# Editing a helical minibinder against a Bacteroidota response regulator

The target, a putative response regulatory protein from Bacteroidota: MRAIIVEDEIHNYRLLKGMVEKLRPDWDIVGWLESVKSTVVWLENNPAPDLIFMDIQLTDGISFSIFDNIQVDSMVIFTTAYDEYALQAFQVNSIDYLLKPVKLEKLEQAIEKFEHLAGPQKNSSDFKPDYHELLEAITQGEKKYRKRFLISGATSFFKLNVEDIAWFYTESRMTTAVTFKNKPYPVDLTMEKLEEQLDPEVFFRVNRSTIIHINAVQKFENHFGGKLILRLIPPFNEPITISRLKATEFKEWIGL

The starting 90-residue minibinder: SEEELIKRKIAALVQLMILVQDMQFARNDEQFEEYAKQFKEFIKFLRKNPDFADIADAAEILFEQLIFLYNESKKKKKKKKKGKKKKKKN

In silico complex, binder last:
Amino acid sequence: MRAIIVEDEIHNYRLLKGMVEKLRPDWDIVGWLESVKSTVVWLENNPAPDLIFMDIQLTDGISFSIFDNIQVDSMVIFTTAYDEYALQAFQVNSIDYLLKPVKLEKLEQAIEKFEHLAGPQKNSSDFKPDYHELLEAITQGEKKYRKRFLISGATSFFKLNVEDIAWFYTESRMTTAVTFKNKPYPVDLTMEKLEEQLDPEVFFRVNRSTIIHINAVQKFENHFGGKLILRLIPPFNEPITISRLKATEFKEWIGL
Amino acid sequence: SEEELIKRKIAALVQLMILVQDMQFARNDEQFEEYAKQFKEFIKFLRKNPDFADIADAAEILFEQLIFLYNESKKKKKKKKKGKKKKKKN
């Protein structure tokens, strides 16, 4: 068992490390990380630990932001200084977190739950939740737009970065994202939901079925009735027509 | 107070992360379904307070992703069993 401790106070780290080593002498505490940034760097440069003891609040932010910056394959036991009454109001089970100062009996219970879930036949899984929307809702401030999609393949999952998507189109209630490298990916969102989540300075909905990235515009031409004909990069199989009602808005969006 | 609201939002996040982890590491369909039920009940609990509506909406998106990933995992296991099973008919 390899574990790391994410904790910004040295006396809390020492206490927790000592208790873990007492309860599980054969475990390796392979890292002490004090910040969101240092934890992300460590996880990028080291084999994934089996377990992370993770303080909720760190000096450079809420530790949950780690999950937005990197895929975390480890199980997590949260530690917290928060009032137990606040956690109980939201039905948090007392064995699912460690209230600081950490008590040996509570730590043993949390470790035993982890060992039960992990088991000797732990499956390597591509089952990797995307916490982006949840973190956006918690960190309420200026509106943030979607940065990535989790795409299910036949045998694997991909992170598809929004910046790599040239356009989206829908046909028969199926939405497809097409990258600048001309690779199609299914996206389980409606055009309406995509329009809400995407940065309107970067993406524009040209018609009912199509949303385009600004860099996907190769050229556009005037067409009869005040419409526009649009050519995309990578090419779309059919001409893209922008209606008269959208034509002025499109020109403003593109910078004319 | 705003400090108390922030504490409550963090508590909600803790519960959601625990439920996600429980669903992710569920060992069988019965255990997964029990945790999924708890997750849905928690979303309903959050929706009762308008201050948590955005968190509830985000949690629902995450829940749908977990259900999708779980069902895909079941399809893989079903394909493996079909490839190895001999079917006998009386």

The binder's first helix lay along a largely hydrophobic target surface including Phe64, Phe67, Phe78 and Leu87. Its second helix covered the target's Phe90, and its third ran past target residues Phe127 to Ile138.

All structures and binding outcomes here were computed, and none came from an assay. Each trial edited the parent sequence, meaning the best binder up to that point.

## Trial 1: Arg27Gln + Asp54Ala

According to the prediction, this variant bound about as well as the parent sequence, which was kept. The binder's loop residue 27 went from grazing the target to hydrogen bonding with its His116 backbone. In the third helix, Ala54 gave up aspartate's hydrogen bond to target Gln140. Gain and loss may have cancelled.

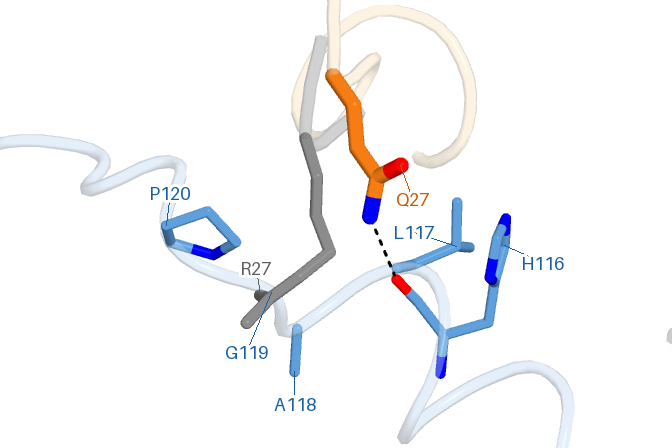
Arg27Gln beside target residues His116 to Pro120, with the old side chain gray, the new one orange and the target's residues blue. Throughout, dashed lines are the polar contacts of just the one model drawn; the text goes by what most predictions agree on, which may be fewer bonds.

## Trial 2: Phe25Tyr + Arg27Gln + Ser73Tyr

Modelled binding held steady, and the parent sequence stayed. Binder Tyr25 kept phenylalanine's contact with target Met75 and added Leu117, while Tyr73 reached target Asn123. Gln27 only brushed the target this time. The added peripheral packing brought no evident benefit.

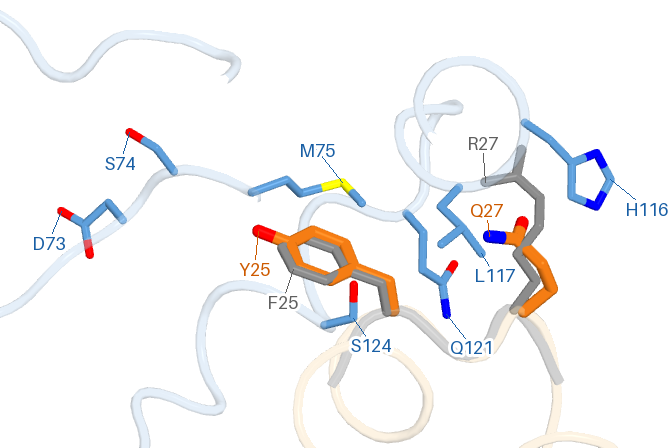
Phe25Tyr and Arg27Gln near target Met75, His116, Leu117 and Gln121.

## Trial 3: Lys7Glu + Gln21Ile + Ala58Val

These edits were expected to lower affinity sharply and were discarded. Binder Gln21, in the first helix, had hydrogen bonded to the backbone of target strand residue Val76. Isoleucine packed there but had no polar group to make that bond, a plausible cost. Binder Glu7 and Val58 kept their predecessors' contacts.

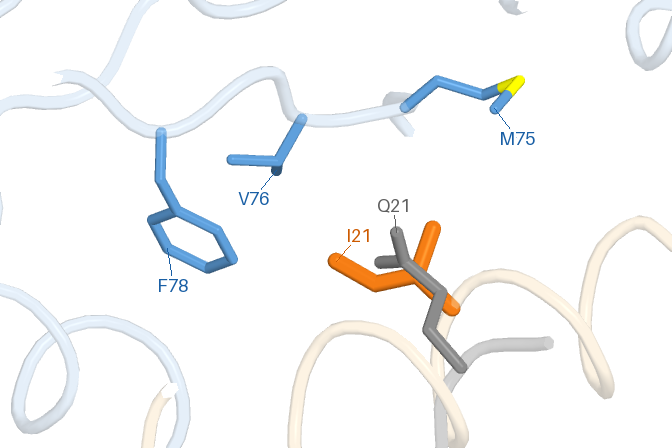
Gln21Ile beside target Met75, Val76 and Phe78.

## Trial 4: Asp22Tyr + Gln65Asp

With these edits in place, predicted binding was stronger, and the variant became the parent sequence. Binder Asp22 had formed a salt bridge with target Lys113 but sat near the like-charged Asp96. Tyrosine hydrogen bonded to both and packed against them and Leu117. Binder Asp65 lost glutamine's packing and its bond to the target's Asp130 backbone. Relieved repulsion and added packing at position 22 seemed the likelier explanation, though neither edit was tested alone.

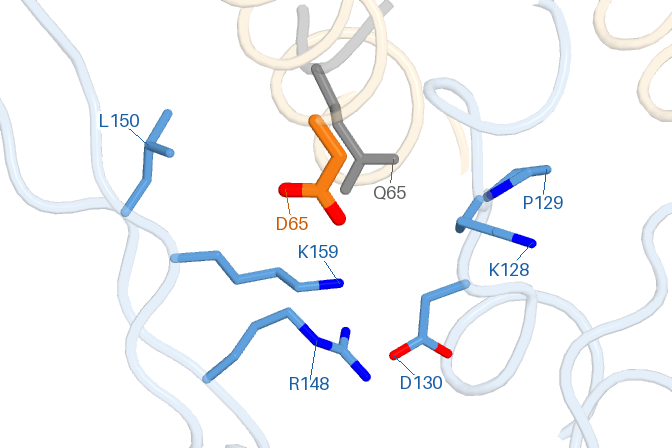
Gln65Asp near target Pro129, Asp130, Arg148 and Leu150.

## Trial 5: Met17Ile + Arg27Lys + Phe42Tyr

The prediction put this variant level with the parent sequence, so it was not adopted. Binder Ile17 met the same target aromatics as methionine: Phe64, Phe67, Phe78 and Tyr131. Lys27 retained the bond to the target's His116 backbone, and Tyr42 added one to its Phe90 backbone. Binder Gln15 lost its bond to target Gln91.

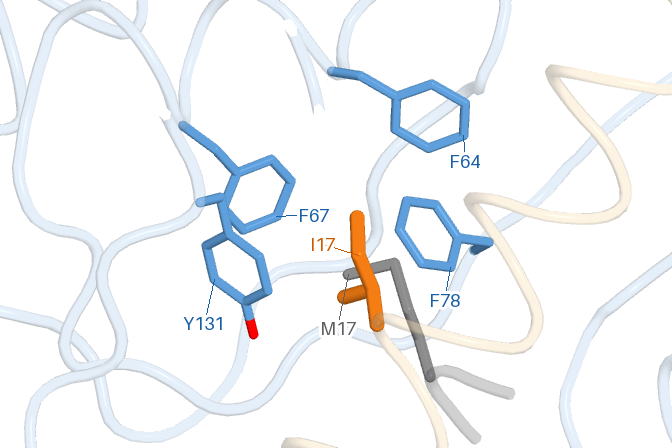
Met17Ile among target Phe64, Phe67, Phe78 and Tyr131.

## Trial 6: Arg8Lys + Gln21Thr + Phe45Thr

Binding dropped in the model, and the edits were set aside. Binder Lys8 still packed against target Phe90, but Thr45 lost phenylalanine's contact with that ring. Thr21 touched target Met75 and, apparently too short, missed the Val76 backbone. Either loss could have contributed.

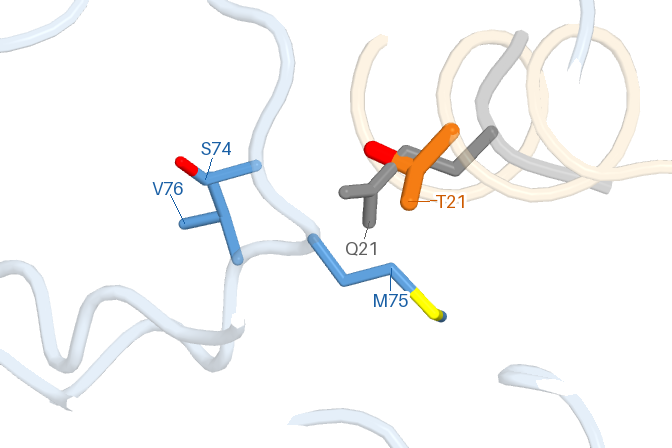
Gln21Thr beside target Ser74, Met75 and Val76.

## Trial 7: Ile10Val + Gln21Gly + Phe45Tyr

This combination was expected to lower affinity and was not kept. The smaller binder Val10 held target Tyr82 but lost Ile62. Tyr45 kept its packing on target Phe90 and gained a bond to the Ala89 backbone. Gly21 lost all steady contact, and glycine also tends to destabilize helices, making it a likely contributor.

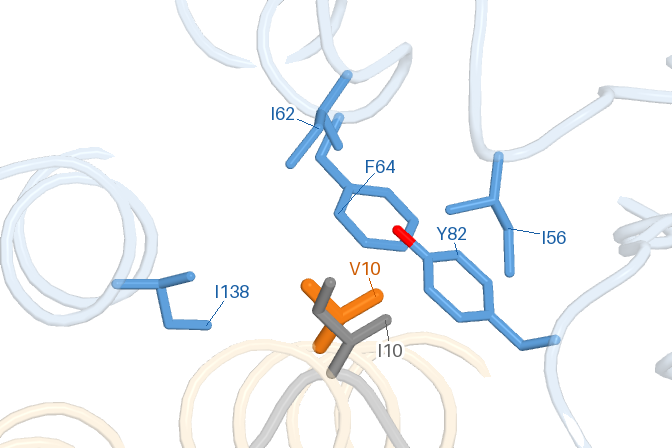
Ile10Val near target Ile62, Phe64 and Tyr82.

## Trial 8: Asp57Ser + Ile61Leu + Glu64Asp

With these third-helix edits, computed binding was stronger, giving a new parent sequence. The three binder positions had made little or no contact. Now Leu61 packed against target Glu133, Tyr145, Arg146 and Gln197, while Asp64 formed a salt bridge with target Lys193, bonded to Gln197 and touched Leu189. Ser57 merely grazed target Lys143. Together the edits appeared to extend the interface onto a patch with basic residues.

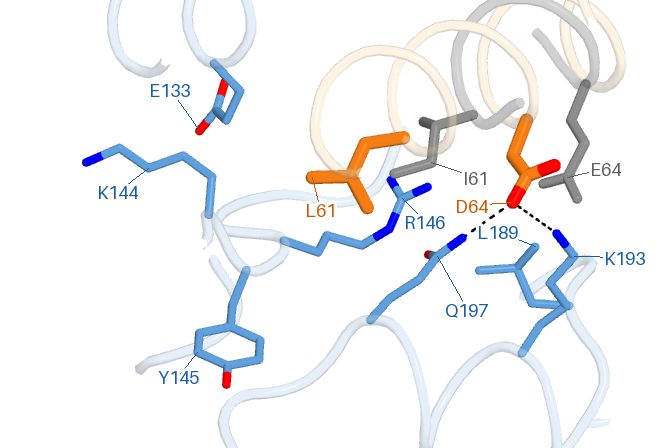
Ile61Leu and Glu64Asp near target Tyr145, Arg146, Lys193 and Gln197.

## Trial 9: Val20Leu + Gln21Glu + Asp65Asn

According to the prediction, this variant bound far worse than the parent sequence, and it was dropped. Binder Leu20 kept target Tyr131 but lost Pro129. Asn65 reduced a salt bridge with target Arg146 to a hydrogen bond. Glu21 still bonded to the target's Val76 backbone, so that bond alone was no safeguard. Partly burying a charge there may have been costly.

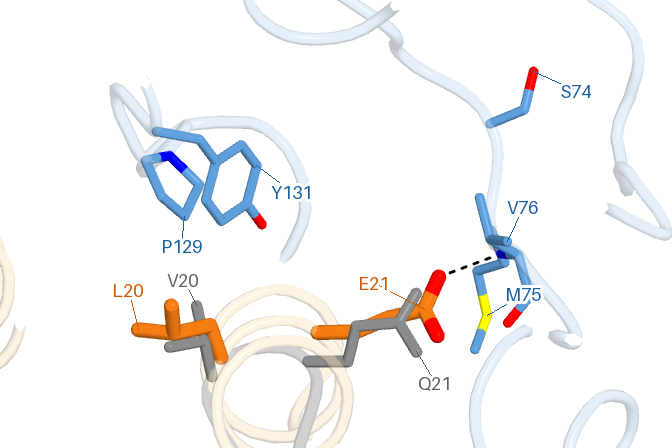
Gln21Glu and Val20Leu near target Met75, Val76, Pro129 and Tyr131.

## Trial 10: Leu13Val + Phe25Tyr + Asp54Ala

Modelled binding rose, and this variant became the parent sequence. Binder Val13 kept target Leu134 and Ile138 but released Phe64 and Leu135, while neighboring Val14 gained target Phe78 and Tyr97. Tyr25 added target Ser124 and a backbone-to-backbone bond with Ala118. Ala54 traded bonds to the target's Glu142 and Lys143 backbones for packing on Ala137, keeping Gly141. The first helix may have seated better, but the other two edits, present in earlier neutral trials, could also have helped in this background.

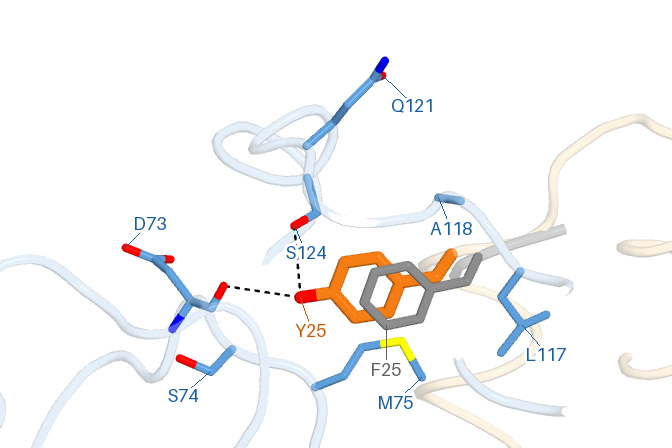
Phe25Tyr near target Met75, Ala118 and Ser124.

## Trial 11: Tyr35Met + Leu62Phe

This pair was expected to lower affinity and was rejected. Binder Met35 lost tyrosine's faint contact with target Lys113 and Leu117. Phe62 kept leucine's packing on target Pro129 and Tyr131 and added Asp130. Binder Arg27 lost backbone bonds to target Glu115 and Leu117, but the contacts did not clearly explain the decline.

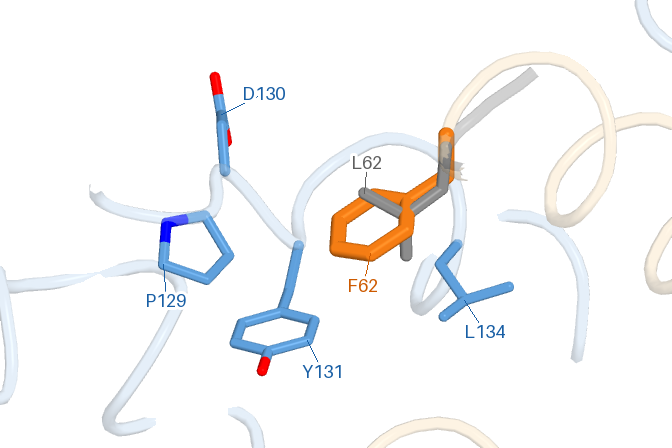
Leu62Phe beside target Pro129, Asp130 and Tyr131.

## Trial 12: Gln24Met + Leu62Lys

With these edits in place, predicted binding was weaker, and the parent sequence remained. Binder Met24 packed along the target loop but could not make glutamine's bond to the Phe127 backbone. Lys62 bonded to the target's Asp130 backbone and lost the packing on Pro129 and Tyr131. Both replacements of Leu62 thus accompanied declines, suggesting that leucine fitted this spot particularly well.

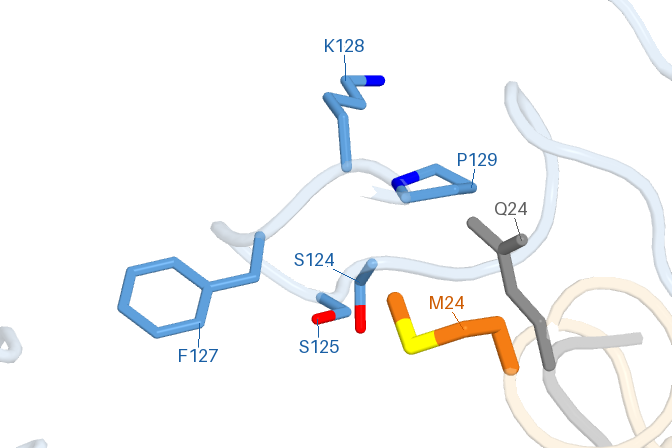
Gln24Met beside target Ser124, Phe127, Lys128 and Pro129.

## Trial 13: Ala11Val + Leu16Glu + Tyr22Leu

The prediction for this variant was far worse than for the parent sequence, and it was discarded. No reliable bound arrangement emerged, so only the old contacts offered clues. Valine may have crowded target Leu87, where binder Ala11 had packed. Glu16 replaced a hydrophobic partner of target Leu134 with a charge, and Leu22 removed the ring that had covered target Asp96, Lys113 and Leu117.

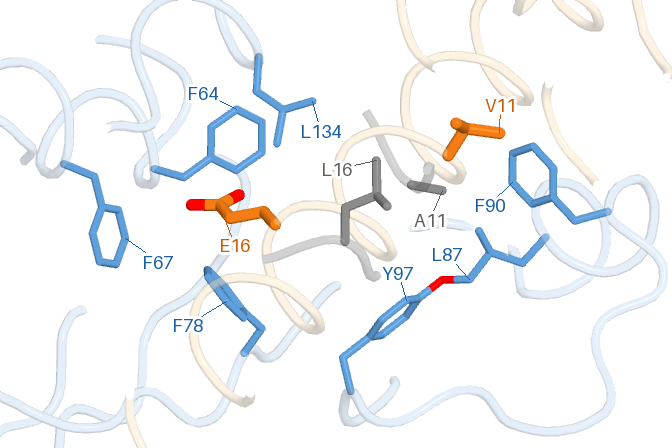
Ala11Val and Leu16Glu, laid onto the parent sequence's pose, near target Leu87, Phe90 and Leu134.

## Trial 14: Lys9Arg + Val20Ala + Arg47Lys

Binding held steady in the model, and the parent sequence was retained. Binder Arg9 added a bond to the backbone of target Ile138, Ala20 kept Tyr131 but lost Pro129, and position 47 remained out of contact. Binder Gln24 also lost its bond to target Phe127, suggesting that this bond was not indispensable.

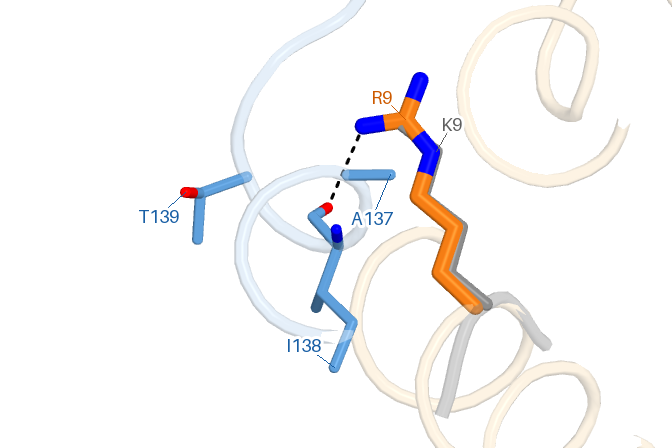
Lys9Arg beside target Ala137, Ile138 and Thr139.

## Trial 15: Val13Phe + Ile18Tyr + Val20His

These edits were expected to lower affinity greatly and were not kept. Binder Phe13 regained target Phe64 and Leu135, Tyr18 added bonds to the target's Phe78 and Asp96 backbones, and His20 bonded to target Tyr131 while losing Pro129. Yet binder residues 9 and 10 lost target Ile138, and Val14 lost Ile56. Three larger side chains may have pushed the first helix out of its seat.

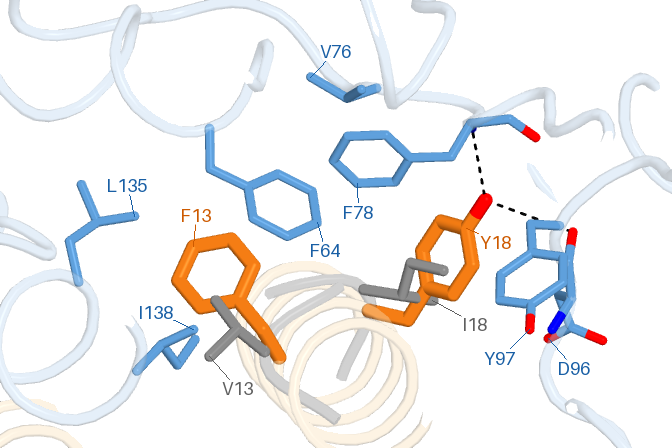
Ile18Tyr and Val13Phe near target Phe64, Phe78, Asp96 and Ile138.

## The resulting design

The best design came from trial 10 and carried Leu13Val + Asp22Tyr + Phe25Tyr + Asp54Ala + Asp57Ser + Ile61Leu + Glu64Asp + Gln65Asp. It was predicted to bind far better than the starting design, with a confidently modelled interface.

Its sequence: SEEELIKRKIAAVVQLMILVQYMQYARNDEQFEEYAKQFKEFIKFLRKNPDFAAIASAAELLFDDLIFLYNESKKKKKKKKKGKKKKKKN

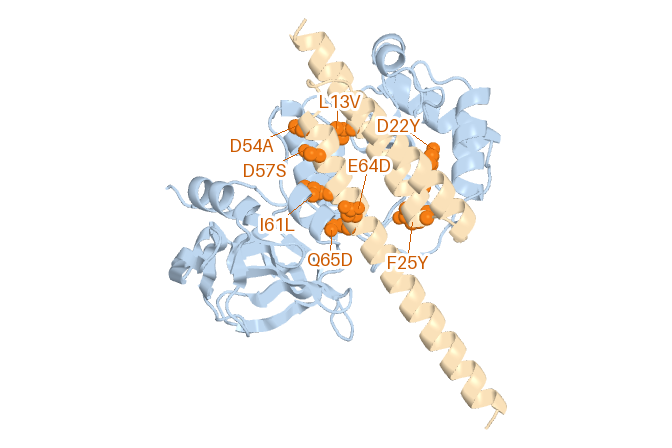
The whole final complex, with the target pale blue, the binder pale orange and side chains that differ from the start as orange spheres.

## What the predictions favored

Edits always came in groups, so these preferences are inferences. On the binder's first helix, the predictions favored compact hydrophobic residues at 11, 13, 14 and 20, with methionine or isoleucine at 17 among the target's aromatics. They also favored Gln21 facing the target's Val76 backbone, and Tyr22 across its Asp96 and Lys113.

Binder Phe42, Phe45, Leu46 and Phe52 covered target Phe90. On the third helix, the favored set was Leu61 against target Tyr145, Leu62 against Pro129 and Tyr131, and aspartates at 64 and 65 facing target Lys193 and Arg146.

The predictions argued against replacing binder Gln21 or Leu62, enlarging position 20, or charging the hydrophobic face at 16. Extra contacts did not reliably improve predicted binding, and adding several bulky residues to the first helix was among the changes most clearly disfavored.